The target was a DUF4326 domain-containing protein.

Target sequence: MTPKRIQMTRNKPWRCEAPEAVKVDRSTKWGNPFRIGDDMPGAPGVPMDAEDVCQCFELLTIPTLPVHELTDKDLACWCAPGAPCHADVLLKYANRCAGQSSADGEM

Starting antibody Fv, numbered sequentially along each chain: VH: QITLKESGPTLVKPTQTLTLTCTFSGFSDSSGIIAISWIRQPPGKALEWLASILEFDSKLNNPSLKSRLTVTKDTSKNQVVLTMTNMDPVDTATYYCARGFVPDYTGYYFDIWGQGTLVTVSS VL: DIQMTQSPSSLSTSVGDRVTITCRASQDINNNIAWYQQKPGKAPKLLIYAADKLQSGVASRFSGSGSGTDFTFTISSLQPEDVATYFCQQQYTLRYTFGQGTKLEIK

Co-folded model of the target and the binder:
């Protein structure tokens, strides 16, 4: 079974349907710190769109997260189906088969 | 052993397009390629980051050079290609490719570098 | 852009001496700094990452410290093979920037 993104809504008990899914919104360490409309890091006056915040998440946040903890897990977030979402970035990195990088020899 | 090597022309004329290839080897499935970056060093000057391409083809270019730079990856050939348009004598530099490495969730650091290739831009 | 200002620009000292090089960032970069060694005609070599962590295979005489804006790189006892240019690099933003370097020579 391929891990997938699950939309959280207040009107639907997603936990009943996916009790093993991991919440990756901003209430957790997996949240995307970049917000649509905020300036691009290092570029004052250049606002980010939905694709930009996901790219910044991939470039700046993924390297700081223990993404291997999410291997084979469905991920729950608020984003609408089909919208660009950092959860899709997490799914790619968590499930890339070897996703480990280490300076201390953990391989 | 993971290695990187830059290849391409050593002399280009002003206004021409530079194409450089970074060929990497010694990678295994378990080690993966996390990011490949292009970094240049004008003679006697500081290093300047140009562009990066990540494992899933996400790309980032230095904004001061954004319209001039294209980075692509051909995984079948173990190559990353940098294209830089409208070359000028001020672009004379040694061009390096480097691997982005993530030690202990601290971010990307450039731990493996190619030997570099000097590109001279003159008429 | 985050400017990285190194001092001194050059340094001449004796084998066995303690060497100290500083780097100041134009804004808080937490601990997102690396130190590199570059010998003439060669590619840079990563020595220190995350301000104070020693890269695998690097001699223990090299060390780093600091956080925020002020960072220090130290060689505890200078060896003849340490003649090189040393420079810092921030990676707190997507626009990675490097110090101008410190040229180290032996008297």
């Amino acid at each position: 079974m391929t891990p997938k993104r699950i939309q959280m809504t207040r009107n639907k008990p997603w936990r009943c349907e996916a009790p093993e899914a991991v919440k990756v919104d901003r209430s957790t360490k997996w949240g995307n710190p970049f917000r649509i409309g905020d300036d691009m890091p290092g570029a004052p006056g250049v606002p980010m769109d939905a694709e930009d915040v996901c790219q910044c998440f991939e470039l700046l946040t993924i390297p700081t997260l223990p993404v291997h903890e999410l291997t084979d897990k469905d991920l729950a977030c608020w984003c609408a189906p089909g919208a660009p979402c950092h959860a899709d970035v997490l799914l790619k990195y968590a499930n890339r088969c070897a996703g480990q990088s280490s300076a201390d020899g953990e391989m | 052993q993971i290695t990187l090597k830059e290849s391409g022309p050593t002399l280009v004329k002003p206004t021409q397009t530079l194409t450089l290839t970074c060929t990497f080897s010694g990678f295994s499935d378990s080690s993966g390629i996390i990011a490949i970056s292009w970094i240049r060093q004008p003679p006697g000057k500081a290093l300047e980051w140009l562009a990066s391409i990540l494992e899933f083809d996400s790309k980032l270019n230095n904004p001061s050079l954004k319209s001039r730079l294209t980075v692509t990856k051909d995984t079948s050939k173990n190559q990353v290609v940098l294209t830089m348009t409208n070359m000028d004598p001020v672009d004379t530099a040694t061009y390096y490719c480097a691997r982005g490495f993530v030690p202990d969730y601290t971010g990307y650091y450039f731990d493996i570098w190619g030997q570099g290739t000097l590109v001279t831009v003159s008429s | 852009d985050i400017q990285m200002t190194q001092s001194p620009s050059s340094l001449s000292t004796s084998v066995g001496d303690r060497v100290t090089i500083t780097c100041r960032a134009s804004q808080d970069i937490n601990n997102n700094i690396a130190w590199y060694q570059q010998k003439p005609g060669k590619a840079p070599k990563l020595l220190i990452y995350a301000a104070d962590k020693l890269q695998s295979g690097v001699a223990s005489r090299f060390s780093g410290s600091g956080s925020g804006t002020d960072f220090t790189f130290t060689i505890s006892s200078l060896q003849p093979e340490d003649v090189a240019t040393y420079f810092c690099q921030q990676q707190y933003t997507l626009r990675y920037t490097f110090g101008q370097g410190t040229k180290l020579e032996i008297k």

All structures and effects on binding described here were computed, not measured in an experiment.

## Trial 1: heavy-chain K59H

Heavy-chain K59H, in CDR-H2, was predicted to be neutral and was not kept. Lysine and histidine both hydrogen-bonded to target Q55 through the backbone, which probably explains why exchanging the side chain mattered little.

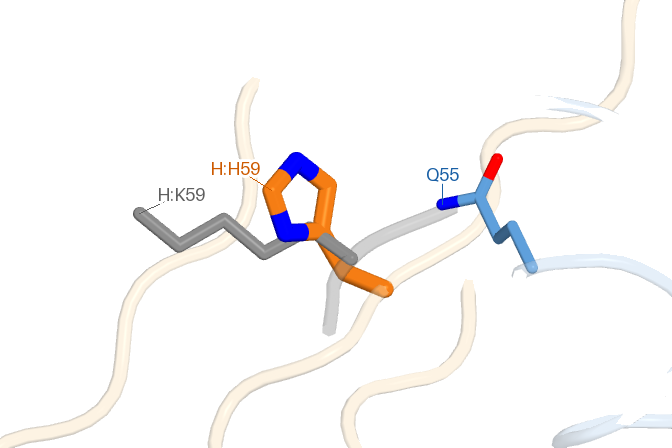
Heavy-chain K59H beside target Q55, with the old side chain in gray, the new one in orange and the target in blue. Here and below, any dashes link polar atoms that lie close in one sampled model; the discussion ignores those that don't recur across predictions.

## Trial 2: light-chain L94Y

Light-chain L94Y, in CDR-L3, was predicted to be harmless but offered no advantage, so leucine stayed. Leucine had rested against target L59 and L60, whereas tyrosine met M40, C56 and L59. The antibody shifted, gaining contacts with target Q55 and P41 but losing packing against H68, and these changes apparently balanced out.

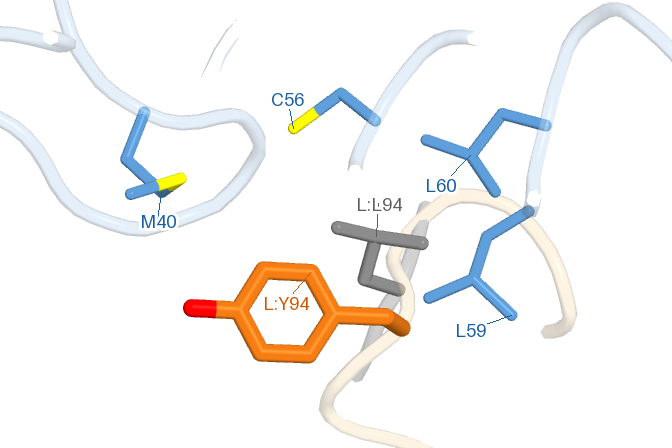
Light-chain L94Y with target M40, C56, L59 and L60.

## Trial 3: heavy-chain L54I+F56V

The CDR-H2 pair L54I+F56V was predicted to be strongly deleterious. In the starting design, heavy-chain L54 lay against target E58 and L59, and heavy-chain F56 against K92, Y93 and R96. The variant could not be placed reliably. Valine may have been too short to replace the aromatic ring, but neither mutation was tested alone.

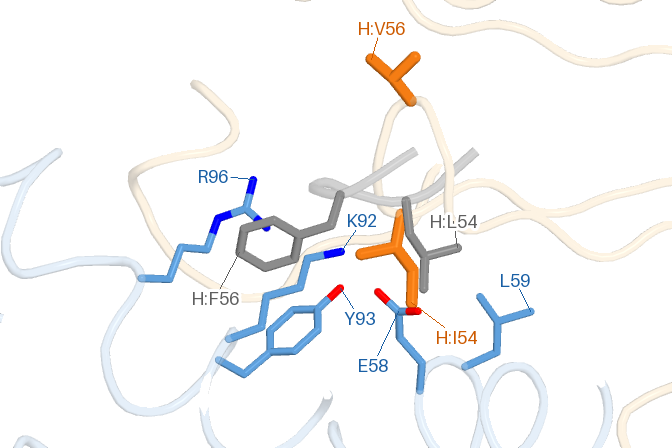
Heavy-chain L54I+F56V with target E58, L59, K92, Y93 and R96.

## Trial 4: heavy-chain G107P

Heavy-chain G107P, in CDR-H3, was predicted to be very harmful. Glycine had only grazed target P63, and the variant had no dependable bound model. Proline restricts the backbone and lacks an amide hydrogen, so it may have prevented a loop shape that glycine allowed.

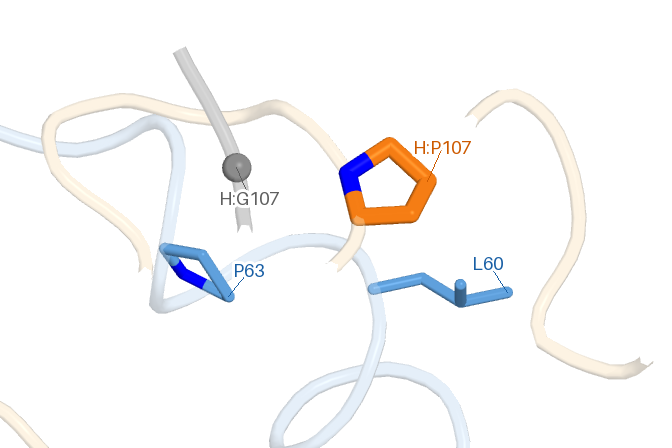
Heavy-chain G107P laid onto the earlier pose, near target L60 and P63.

## Trial 5: heavy-chain E55D+S58Y

Together, E55D+S58Y in CDR-H2 were predicted to be highly deleterious. Heavy-chain E55 had formed a salt bridge with target R96, and heavy-chain S58 a hydrogen bond with target E58. Aspartate keeps the charge but shortens the reach, while tyrosine needs far more room than serine. Either could have disturbed these polar contacts, although the variant's placement was too uncertain to tell.

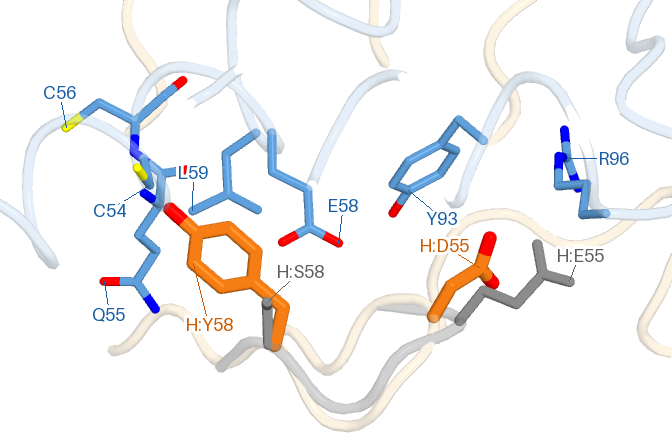
Heavy-chain E55D+S58Y laid onto the earlier pose, with target residues including Q55, E58 and R96.

## Trial 6: heavy-chain S58R + light-chain S56M

Heavy-chain S58R + light-chain S56M was predicted to be very harmful. Light-chain S56, in CDR-L2, had no consistent target contact, whereas heavy-chain S58 had hydrogen-bonded to target E58. Arginine might seem a natural partner for that glutamate, yet no convincing complex emerged. Its bulk may have outweighed its favorable charge, though the methionine could also have contributed.

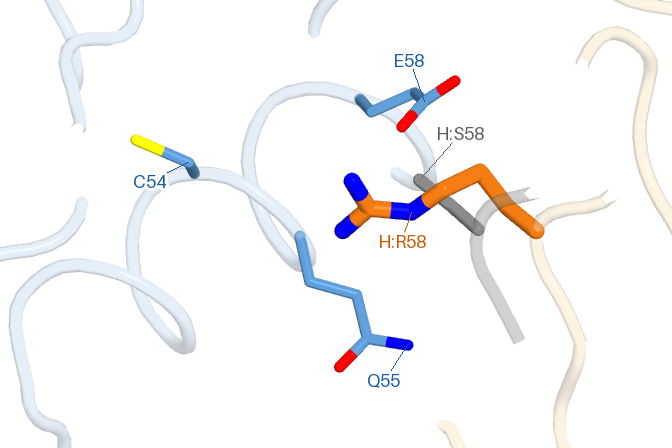
Heavy-chain S58R with target C54, Q55 and E58.

## Trial 7: heavy-chain V102S

Heavy-chain V102S, in CDR-H3, was predicted to be beneficial, and the variant became the best design so far. Valine had simply packed against target P63. Serine preserved that contact and added a hydrogen bond to the proline's backbone, a plausible source of the gain. The antibody also moved, bringing light-chain T93 against target P41 and G42, while heavy-chain Y105 lost its packing against H68.

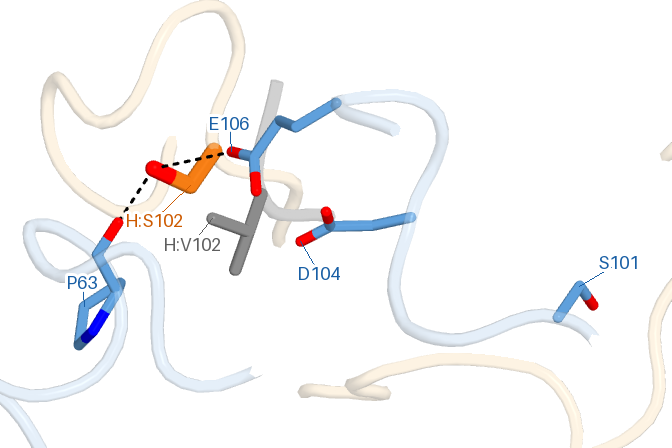
Heavy-chain V102S with target P63, S101, D104 and E106.

## Trial 8: heavy-chain F101Y+Y105G

Added to the V102S design, F101Y+Y105G in CDR-H3 was predicted to be strongly deleterious. Heavy-chain residue 101 made no lasting contact in either form. Heavy-chain Y105, however, had covered target T64, L65 and P66, and glycine merely brushed P63 and T64. The pose changed, and heavy-chain S102 lost its hold on target P63. Removal of the ring was the likelier cause, but this pair did not isolate it.

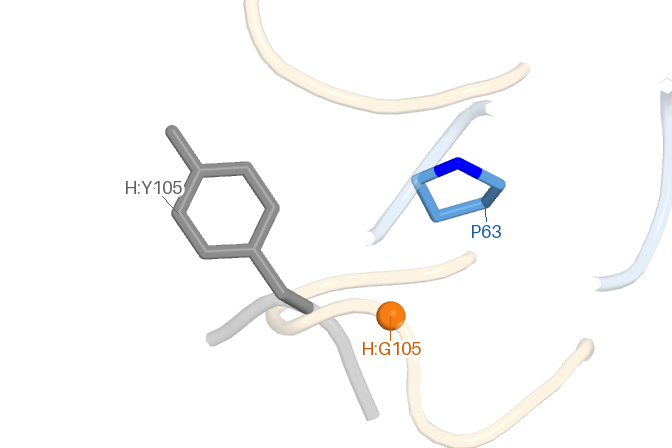
Heavy-chain Y105G near target P63, with the old binder laid onto the new pose.

## Trial 9: heavy-chain I33N

In CDR-H1, heavy-chain I33N was predicted to be very harmful. Isoleucine had nestled against target I62 and Y93, and the variant could not be positioned with any certainty. A polar amide was probably a poor match for this hydrophobic patch, where it would shed water without good replacement hydrogen bonds.

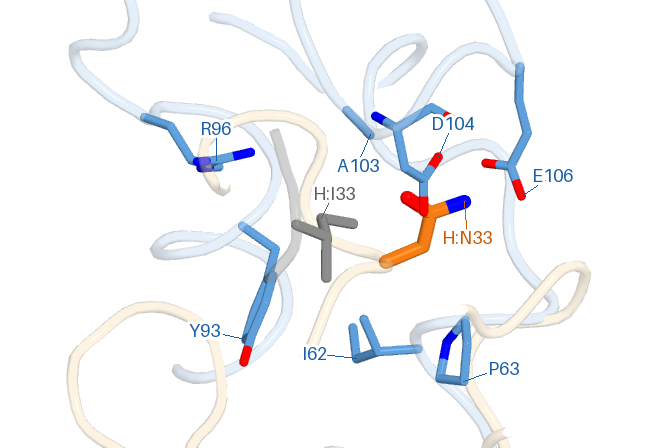
Heavy-chain I33N laid onto the earlier pose, with target residues including I62, P63 and Y93.

## Trial 10: heavy-chain Y105G + light-chain T93Y

Heavy-chain Y105G + light-chain T93Y was predicted to be severely deleterious. The first mutation removed the ring lying across target T64, L65 and P66, and the second enlarged a CDR-L3 residue touching target P41 and G42. Disturbing two separate patches may have compounded the damage, but there was no trustworthy pose to show how.

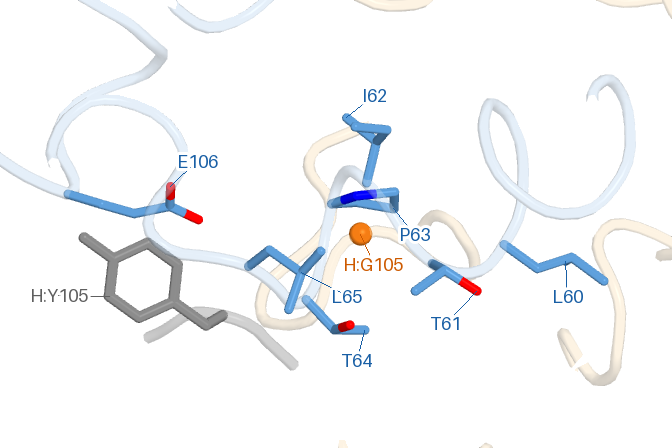
Heavy-chain Y105G laid onto the earlier pose, with target L60 through L65 and E106.

## Trial 11: heavy-chain D29L + light-chain I33L

Heavy-chain D29L + light-chain I33L was predicted to be helpful, and both mutations were carried forward with V102S. In CDR-H1, aspartate had made no persistent contact, and leucine only skimmed target R96. Light-chain residue 33, in CDR-L1, had no regular target partner before or after. Meanwhile, heavy-chain I33 traded contact with target Y93 for P63. These small changes did not explain the gain or show which mutation supplied it.

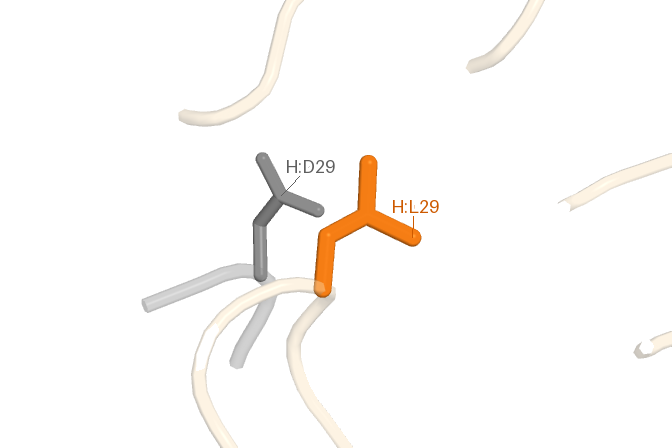
Heavy-chain D29L, with no target residue close enough to be drawn.

## Trial 12: light-chain L94Y

On this updated design, light-chain L94Y was predicted to be harmful. Leucine had contacted target C56, L59 and L60, while tyrosine reached M40 and L59. Heavy-chain Y108 gained contact with target L59, but light-chain T93 lost G42. Unlike in the neutral second trial, the exchange gave up target C56, which may be why the same mutation fared differently in a new background.

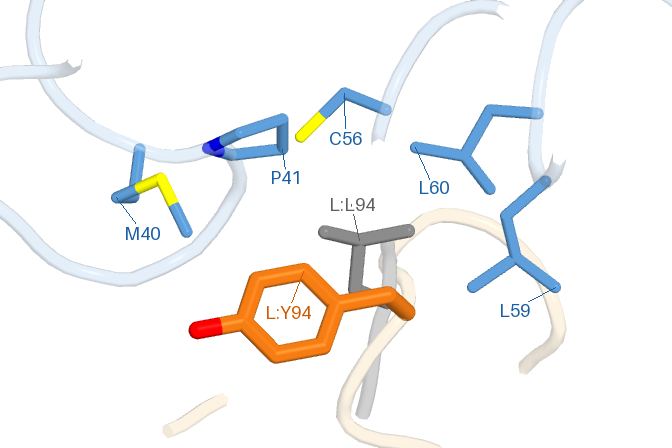
Light-chain L94Y with target M40, P41, C56, L59 and L60.

## Trial 13: heavy-chain L54A

Heavy-chain L54A, in CDR-H2, was predicted to be strongly beneficial and joined the best design so far. Alanine still touched target E58 and L59, but the antibody settled differently. Heavy-chain F56 now packed against target E58 and made a backbone hydrogen bond to it, and heavy-chain I33 regained Y93. The smaller side chain probably let CDR-H2 sit more snugly against the target helix, outweighing the loss of light-chain D1 and T93 contacts with the target's P41–G42 loop.

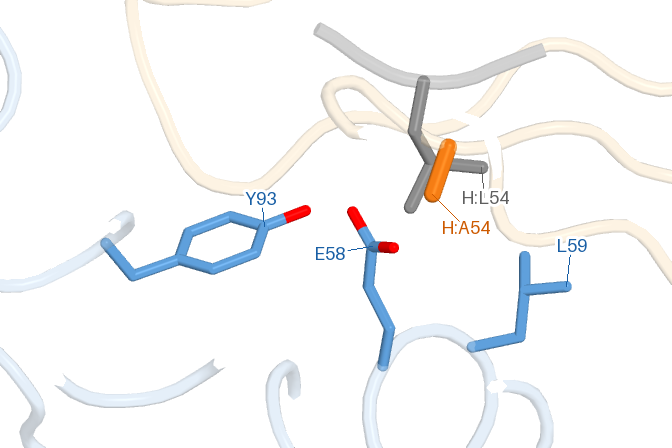
Heavy-chain L54A with target E58, L59 and Y93.

## Trial 14: heavy-chain S58K+Y108M

Heavy-chain S58K+Y108M was predicted to be very harmful. Serine had fitted against target Q55, E58 and L59, hydrogen-bonding to E58 through both backbone and side chain. Lysine retained only the packing against E58 and L59. In CDR-H3, methionine kept the tyrosine's contact with target P63 but not L59. Light-chain contacts returned as heavy-chain A54 and F56 loosened their grip on target E58, suggesting that the pair undid the fit gained with alanine.

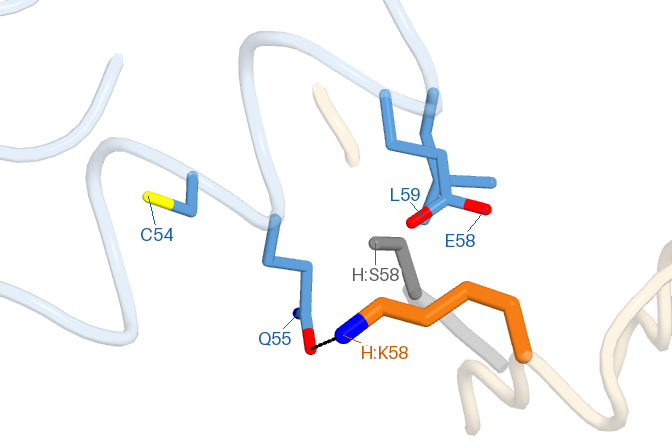
Heavy-chain S58K with target C54, Q55, E58 and L59.

## Trial 15: heavy-chain Y105G

On its own, heavy-chain Y105G was predicted to be deleterious. Tyrosine had spanned target T64, L65, P66 and H68 and hydrogen-bonded to the histidine, whereas glycine scarcely reached P63 and T64. This supported a role for the tyrosine itself. The penalty was milder than in trials 8 and 10, but those involved both a second mutation and an earlier background.

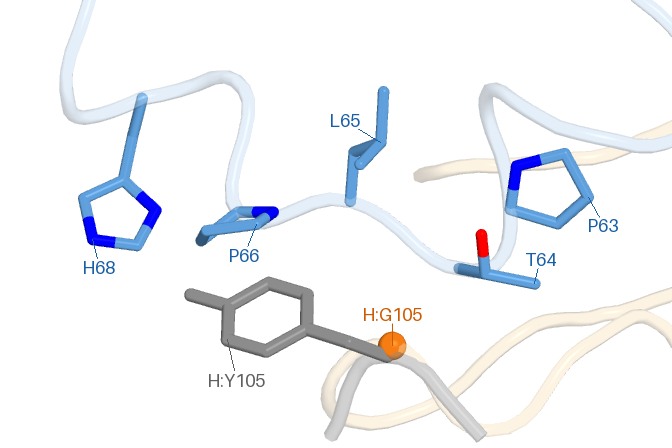
Heavy-chain Y105G with target P63, T64, L65, P66 and H68.

## Trial 16: heavy-chain A54H

Heavy-chain A54H was predicted to be highly deleterious. Histidine kept alanine's contact with target L59 but lost E58. As the antibody shifted, heavy-chain F56 also parted from target E58, heavy-chain S58 left Q55, and the light chain regained contacts around target P41 and G42. Like the comparison with leucine, this suggested that the closer CDR-H2 fit left little room at position 54.

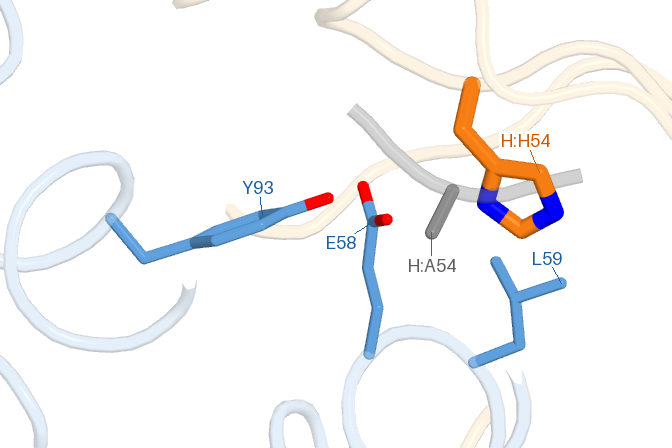
Heavy-chain A54H with target E58, L59 and Y93.

## Trial 17: heavy-chain Y108W

Heavy-chain Y108W, in CDR-H3, was predicted to be harmful. Tryptophan preserved the packing against target L59 and P63 and added a hydrogen bond to the L59 backbone, while heavy-chain E55 gained a backbone hydrogen bond to target E58. Heavy-chain I33 did lose target Y93, but the contacts did not clearly account for the outcome. Extra hydrogen bonds were no guarantee of a better design.

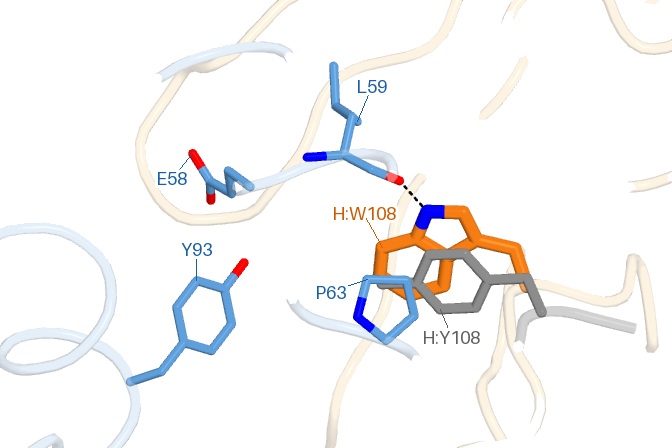
Heavy-chain Y108W with target E58, L59, P63 and Y93.

## The final design and the target's preferences

The best design overall came from trial 13 and carried heavy-chain D29L+L54A+V102S with light-chain I33L. Together, these mutations were predicted to be strongly beneficial relative to the start, and the modelled interface was well defined.

Final sequence: VH: QITLKESGPTLVKPTQTLTLTCTFSGFSLSSGIIAISWIRQPPGKALEWLASIAEFDSKLNNPSLKSRLTVTKDTSKNQVVLTMTNMDPVDTATYYCARGFSPDYTGYYFDIWGQGTLVTVSS VL: DIQMTQSPSSLSTSVGDRVTITCRASQDINNNLAWYQQKPGKAPKLLIYAADKLQSGVASRFSGSGSGTDFTFTISSLQPEDVATYFCQQQYTLRYTFGQGTKLEIK

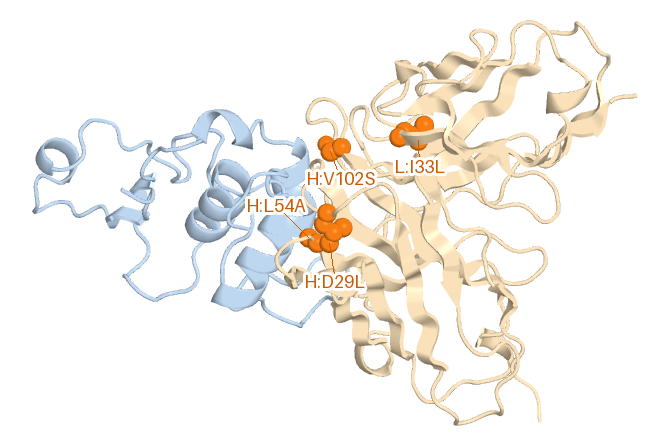
The whole final complex, with the target in pale blue, the antibody in pale orange and the side chains that differ from the start as orange spheres.

The predictions favored an interface carried mainly by the heavy chain. Against the target helix bearing Q55, E58 and L59, they preferred small CDR-H2 residues: alanine at 54 and a hydrogen-bonding serine at 58. Nearby, acidic heavy-chain E55 paired with target R96, and aromatic heavy-chain F56 lay against E58, K92, Y93 and R96, although positions 55, 56 and 58 were changed only in double mutants.

Around target I62 through H68, the favored heavy-chain residues were a hydrophobic isoleucine at 33, a small hydrogen-bond donor at 102, tyrosines at 105 and 108, and glycine at 107, whose backbone bonded to that of target P63 in the final model. At light-chain 94, leucine did as well as tyrosine or better.

On the heavy chain, the predictions argued against bulk at 54 and probably 58, a polar residue at 33, loss of the ring at 105, proline at 107 and tryptophan at 108. A close fit of CDR-H2 appeared to be worth more than additional light-chain contacts with the target's P41–G42 loop.